The target is a lipoprotein from Taibaiella, or possibly one domain of it.

Target sequence: MLNVKGSFIVFVAALSLASCQPTKDDYRKDFVKGCVNRYAKDSSVASVPGRKLVEEYCNCVGDNLNAQMDASQWRTFNKSDDTSMSKYQSYIRPCREDFERKKVLLPRE

Starting minibinder: NASDRAEYERQLIDRVVELARPDEVGQRIENAMALYRLLFGDEPRAQRRFRRRLERRLREKAA

Backbone model:
Amino acid sequence: MLNVKGSFIVFVAALSLASCQPTKDDYRKDFVKGCVNRYAKDSSVASVPGRKLVEEYCNCVGDNLNAQMDASQWRTFNKSDDTSMSKYQSYIRPCREDFERKKVLLPRE
Amino acid sequence: NASDRAEYERQLIDRVVELARPDEVGQRIENAMALYRLLFGDEPRAQRRFRRRLERRLREKAA
């Protein structure tokens, strides 16, 4: 008689491997988290309105990049230096300009 | 709370008035309204009242 338990274990292992691969949305979430964290010690955005503005900015960039990239392109982007960012600059720049225009309106300390 | 909100509204208006230049005033108003909505949500009556206060202050500065 065949060992059904052995076949079952192999099948379960294959399913586990498939469920572990990051999606493009997972990369976007990690990008946004890292983006927000870069402002953690920036006093110019430390206020409640400032923190909300940083989140808006980081999500704007993350969403624009996620519309242009699949998971493989996200991995390449994450490994890249400043020169590969120029390729996506047209998607980032509107978010940054909007952020800067609103940032000057934040309350002074 | 209500006193914190009133303070932020004053600070936002004061900042726009401080930075206003004739060729930028429209953009400053729209950026202020976007920030107001981010802070306080989509409250149409409150937004209209705030915008009217802001525009009044800007007219006073221009006079």
């Amino acid at each position: 008689m065949l060992n059904v338990k052995g076949s079952f274990i192999v099948f379960v292992a294959a399913l586990s491997l498939a469920s572990c691969q990051p999606t493009k949305d997972d990369y976007r979430k990690d990008f946004v988290k890292g983006c927000v964290n870069r402002y953690a010690k920036d006093s110019s955005v430390a206020s409640v309105p400032g923190r909300k503005l940083v989140e808006e900015y980081c999500n704007c960039v993350g969403d624009n990049l996620n519309a242009q990239m699949d998971a493989s392109q996200w991995r390449t982007f994450n490994k890249s230096d400043d020169t590969s960012m120029s390729k996506y600059q047209s998607y980032i720049r509107p978010c940054r300009e909007d952020f800067e225009r609103k940032k000057v309106l934040l309350p002074r300390e | 709370n209500a006193s914190d909100r009133a303070e932020y509204e004053r600070q936002l208006i004061d900042r726009v008035v401080e930075l206003a230049r004739p060729d930028e005033v429209g953009q400053r108003i729209e950026n202020a309204m976007a920030l107001y909505r981010l802070l306080f949500g989509d409250e149409p009556r409150a937004q209209r009242r705030f915008r009217r206060r802001l525009e009044r202050r800007l007219r006073e500065k221009a006079a």

All structures and outcomes here come from computer predictions of binding, not from experiments.

## Variant 1: R15I

Arg15, in the binder's first helix, hydrogen-bonds to the backbone of target Val104, rests against Leu105 and sits near the like-charged Arg108. With R15I, the design underperforms in silico, so the starting sequence remains the template. Isoleucine still reaches target Leu105 but cannot make the hydrogen bond, which probably matters more than relieving the charge repulsion.

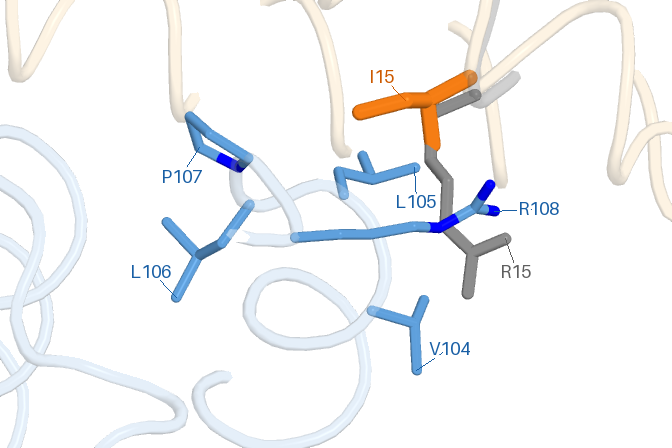
R15I beside target Val104, Leu105 and Arg108, with the old side chain in gray, the new one in orange and target residues in blue. The close-ups each come from a single predicted structure, whose polar contacts are dashed; a bond that most other predictions lack is treated as absent in the text.

## Variant 2: A34G

Ala34, in the binder's second helix, only grazes target Lys102. A34G is predicted to be helpful, and this variant becomes the template. Glycine is just as marginal a partner for the lysine, so the contacts do not explain the gain.

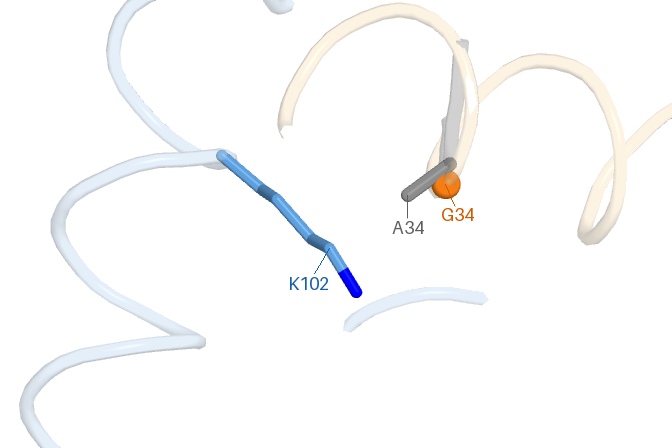
A34G beside target Lys102.

## Variant 3: V16I and E18A

In the first helix, binder Val16 lies against target Leu105, while Glu18 forms a salt bridge with target Arg108. The pair underperforms by a wide margin in silico and is dropped. No reliable binding mode emerges. Alanine cannot pair with a positive charge and isoleucine may crowd the leucine, but their effects cannot be separated.

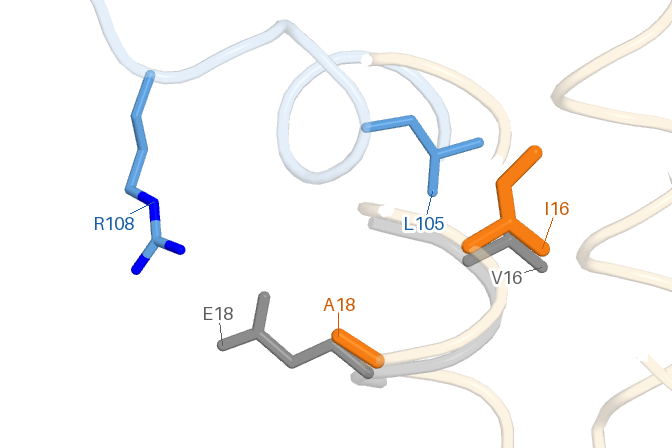
V16I and E18A with target Leu105 and Arg108.

## Variant 4: Y8G

Binder Tyr8, early in the first helix, covers target Pro49 and Pro107. Y8G is predicted to be harmful, and the template stands. Glycine makes no lasting contact, and the binder's Glu18 loses its salt bridge to target Arg108, which binder Arg15 now leans against. The proline rings likely need a nonpolar side chain to cover them.

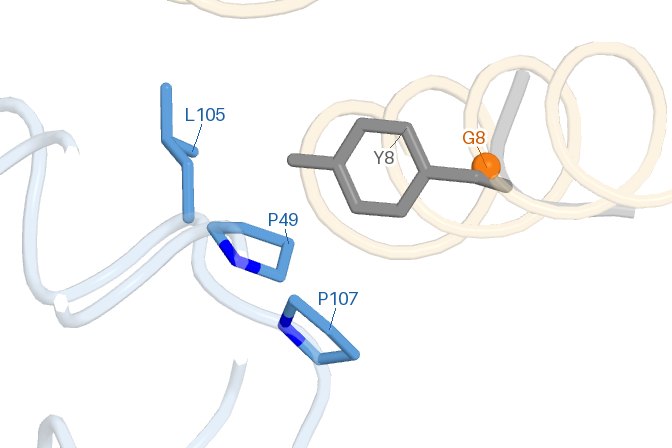
Y8G with target Pro49, Leu105 and Pro107.

## Variant 5: L39K

Leu39, in the binder's second helix, contacts target Pro49 and Lys52. The prediction for L39K is severe harm, so it is discarded. The binder can no longer be placed with confidence, plausibly because a positive charge replaces a nonpolar contact right beside the target's own lysine.

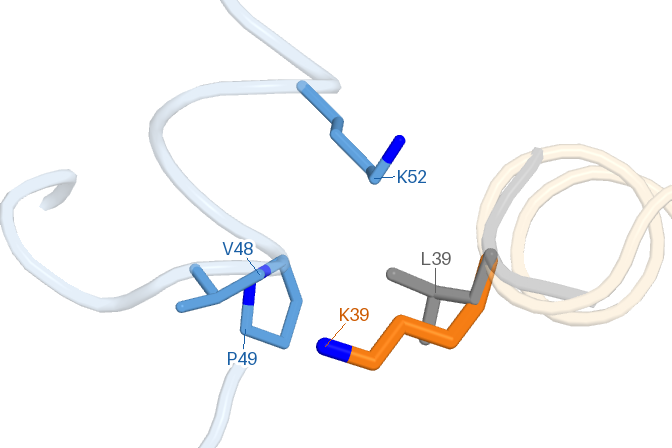
L39K near target Pro49 and Lys52, with the variant laid onto the earlier design's pose.

## Variant 6: R15I, L19M and L35D

Binder Arg15 supplies the hydrogen bond to target Val104, Leu19 sits against that same valine, and Leu35, in the second helix, meets target Leu105. Together these edits heavily underperform the template in silico, and none is kept. The docking is uncertain. R15I is already unfavorable alone, and aspartate would be costly to bury against a leucine, though its share of the loss is unknown.

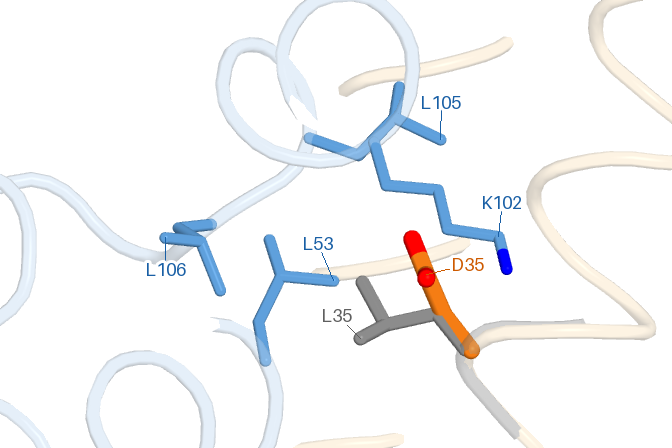
L35D near target Leu53, Lys102, Leu105 and Leu106, with the variant laid onto the earlier design's pose.

## Variant 7: E18D and L35F

These edits replace the binder's salt-bridge partner for target Arg108 and its second-helix contact with target Leu105. They are predicted to be very harmful, leaving the template unchanged. No dependable complex is modelled. Although charge and nonpolar character are preserved, aspartate may be too short for the bridge, or phenylalanine too bulky for its site.

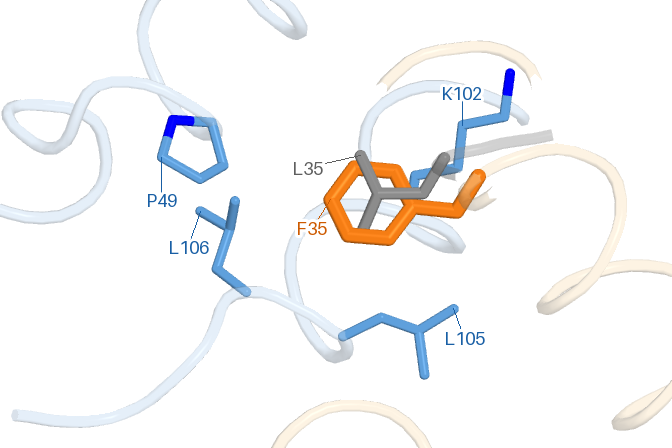
L35F with target Pro49, Lys102, Leu105 and Leu106.

## Variant 8: Y8L and L38V

Binder Tyr8 lies over target Pro49 and Pro107, and Leu38, in the second helix, touches target Lys52, Leu53 and Glu56. This variant outperforms the template in silico and replaces it.

Leu8 keeps both prolines covered, suggesting that an aromatic ring is unnecessary. Val38 retains target Lys52 and Glu56 but gives up Leu53. Elsewhere on the binder, Gln11 settles against target Pro107, the backbone of Leu39 gains a hydrogen bond to target Lys52, and Gln27 leaves target Arg101. Smaller side chains may let the helices seat better, but neither edit can take the credit alone.

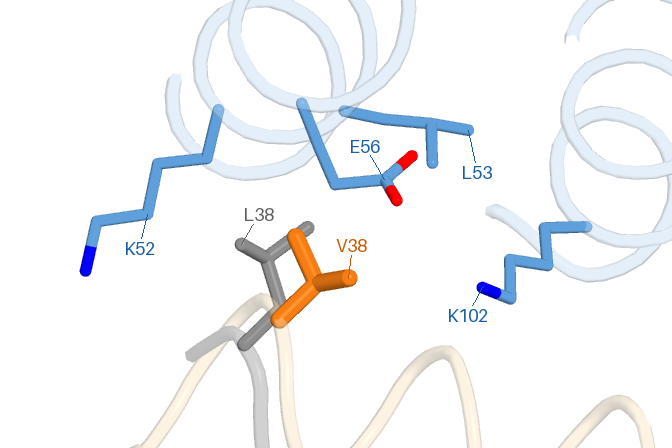
L38V with target Lys52, Leu53, Glu56 and Lys102.

## Variant 9: L35I, V38L and Q47L

Binder Leu35 now nestles among target Lys102, Leu105 and Leu106, and Val38 meets target Lys52 and Glu56. Gln47, in the third helix, has no persistent target contact. The combination is predicted to do great harm and is set aside. Its placement on the target is unresolved. Since earlier templates accommodate Leu38, suspicion falls more on the branching of Ile35 close to the backbone, or on an indirect effect of Leu47.

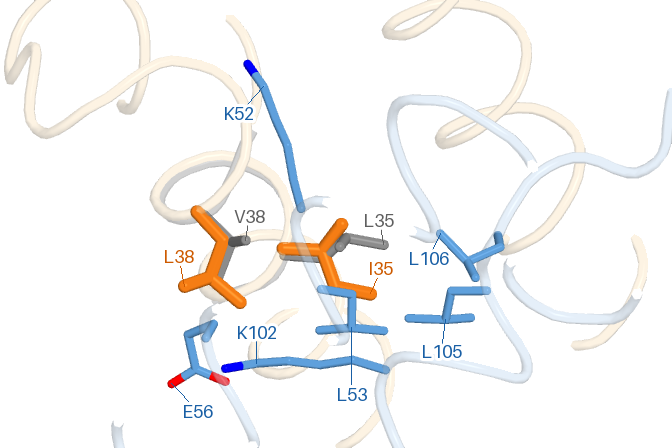
V38L and L35I near target Lys52, Glu56, Lys102, Leu105 and Leu106, with the variant laid onto the earlier design's pose.

## Variant 10: L8V, R15I and N31W

On the binder, Leu8 covers the target's Pro49 and Pro107, Arg15 engages its Val104 and Leu105, and Asn31, in the second helix, touches its Arg101. In silico the variant badly underperforms, so the template holds. The prediction finds no convincing arrangement. Besides the loss of arginine's hydrogen bond, valine may fall short of the prolines and tryptophan may not fit.

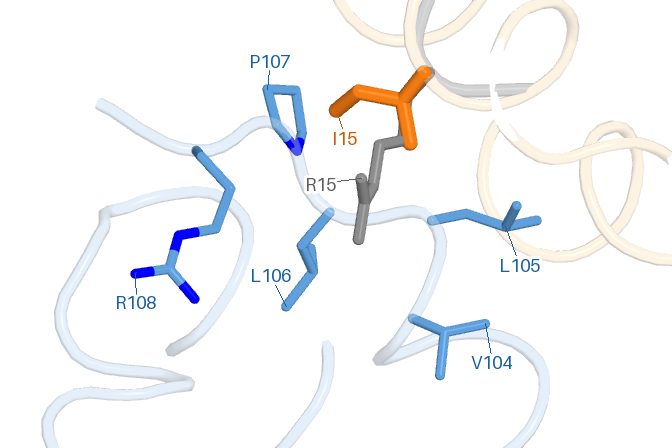
R15I near target Val104, Leu105 and Arg108, with the variant laid onto the earlier design's pose.

## Variant 11: L8K, R28M and N31Y

Binder Leu8 again starts on the target prolines. In the second helix, Arg28 brushes target Val104 and Leu105, and Asn31 rests on target Arg101. These edits are predicted to be strongly harmful and are not carried forward.

The binder shifts. Tyr31 hydrogen-bonds to the backbone of target Lys102 and lies against Lys102 and Leu105, but Met28 only skims Leu105 and Lys8 finds no stable partner. Binder Gln11 and Leu12 lose target Pro107 and Leu105, respectively, while binder Arg21 approaches the like-charged target Arg101. The new contacts apparently cannot make up for loosening this end of the first helix.

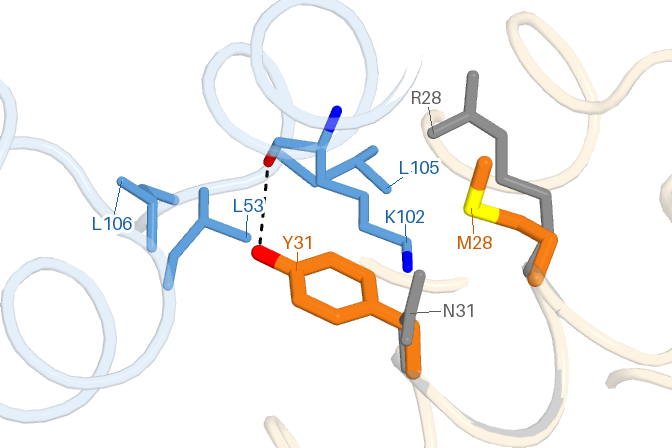
N31Y and R28M with target Lys102, Leu105 and Leu106, with the old binder laid onto the new pose.

## Variant 12: R15L

Binder Arg15 still bonds to the backbone of target Val104 and lies along Leu105. On its own, R15L underperforms drastically in silico and is rejected. No trustworthy pose remains. Leucine suits a helix better than isoleucine does, so the missing hydrogen bond is a likelier shared problem than helix stability.

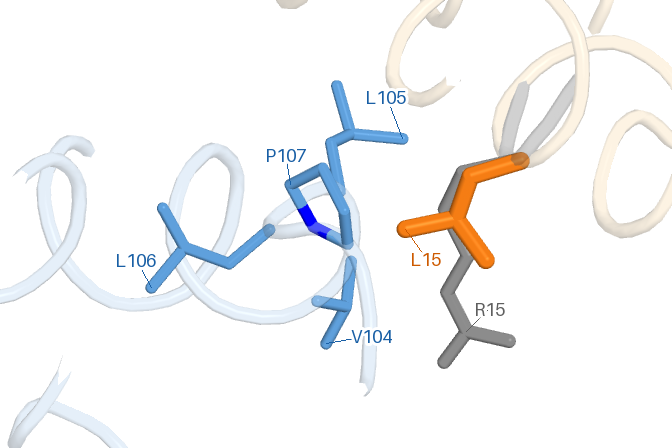
R15L near target Val104 and Leu105, with the variant laid onto the earlier design's pose.

## Variant 13: L12M

Leu12, in the binder's first helix, presses against target Leu105. L12M is predicted to be harmless but no real help, and the template stays. Methionine touches Leu105 only lightly, while binder Val38 picks up target Leu53. The position seems to tolerate some variation in nonpolar shape.

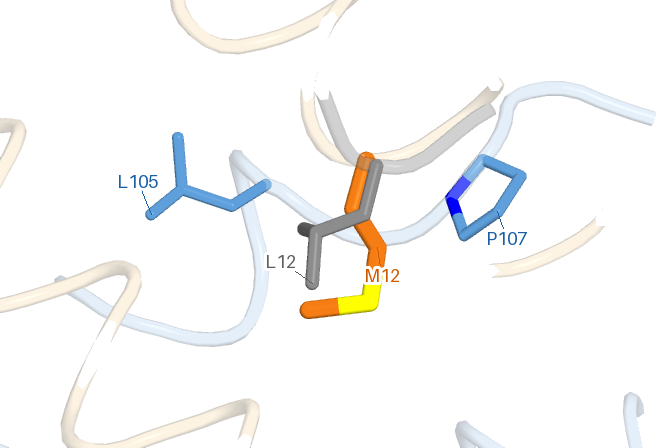
L12M with target Leu105 and Pro107.

## Variant 14: Q11K, L19V and R28Y

Binder Gln11 sits against target Pro107, Leu19 contacts target Val104, and Arg28 is at the fringe of target Val104 and Leu105. The trio outperforms the template in silico, and all three edits are carried forward.

Lys11 keeps the proline contact, Val19 only brushes target Val104 and Leu105, and Tyr28 rests firmly on Leu105. Replacing a positive charge with a ring that covers this leucine could explain the gain, although no variant isolates that edit.

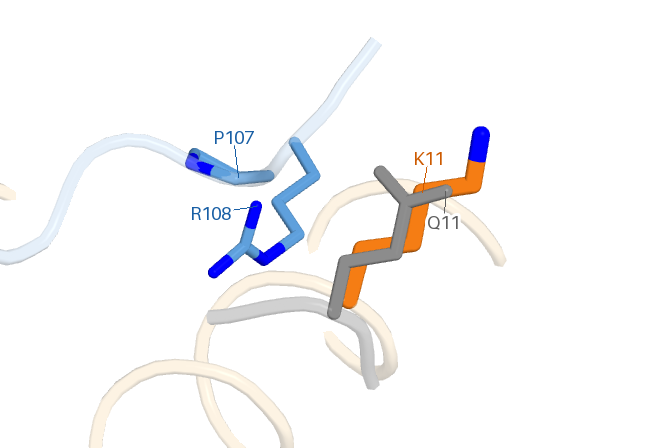
Q11K with target Pro107 and Arg108.

## Variant 15: R15F

In this template, binder Arg15 keeps its hydrogen bond to target Val104, its contact with Leu105 and its closeness to Arg108. R15F is predicted to be highly harmful and is not adopted. The binder docks differently, with Phe15 among target Leu53, Lys102, Leu105 and Leu106. Arginine's hydrogen bond probably helps fix the binder's orientation, a job that nonpolar bulk does not do.

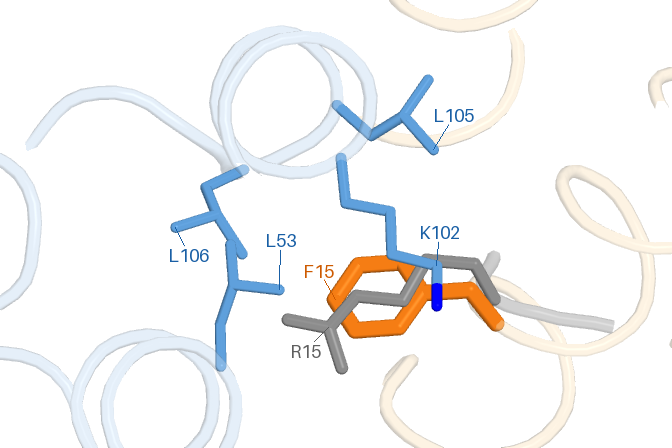
R15F with target Leu53, Lys102, Leu105 and Leu106, with the old binder laid onto the new pose.

## Variant 16: L12I and V38L

Binder Leu12 contacts target Leu105, and Val38 contacts target Lys52 and Glu56. The variant performs about level with the template in silico, so the template is retained. Ile12 turns to target Pro107 and Leu38 regains target Leu53. Meanwhile, binder Leu35 loses target Lys102, and the Leu39 backbone loses its hydrogen bond to target Lys52. These gains and losses may simply cancel.

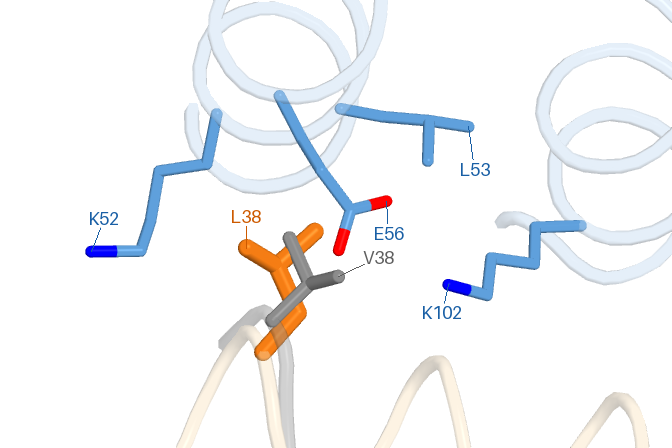
V38L with target Lys52, Leu53, Glu56 and Lys102.

## What the target wants

The best design is variant 14, which carries Y8L, Q11K, L19V, R28Y, A34G and L38V. It far outperforms the starting binder in silico, and its interface is modelled with confidence.

Final sequence: NASDRAELERKLIDRVVEVARPDEVGQYIENAMGLYRVLFGDEPRAQRRFRRRLERRLREKAA

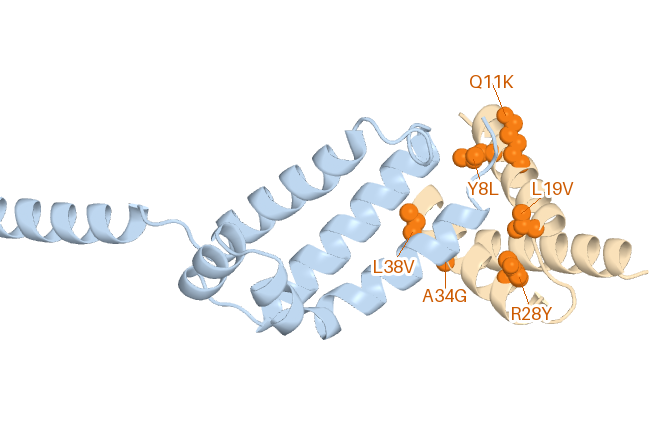
The final complex, with the target in pale blue, the binder in pale orange and side chains that differ from the start as orange spheres.

The predictions favor two helices that enclose target Leu105, using binder Leu12, Arg15, Val16, Tyr28 and Leu35. Arg15 has the clearest support: its hydrogen bond to the backbone of target Val104 appears worth the proximity to target Arg108. Glu18, which pairs with that arginine, and Leu35 also look worth keeping, as does Asn31 against target Arg101, though these are only changed alongside other edits.

Target Pro49 and Pro107 favor nonpolar cover from a residue such as leucine at binder position 8, and Pro49 and Lys52 favor leucine at position 39. Glycine is preferred to alanine at position 34, for reasons the contacts leave open. There is more freedom at position 12, which accepts leucine, methionine or isoleucine, and at position 38, which accepts valine or leucine.

The predictions argue against nonpolar replacements for Arg15, glycine at position 8 and lysine at position 39. Less directly, they discourage lysine at position 8, a shorter side chain at position 18, and any change of charge or shape at position 35.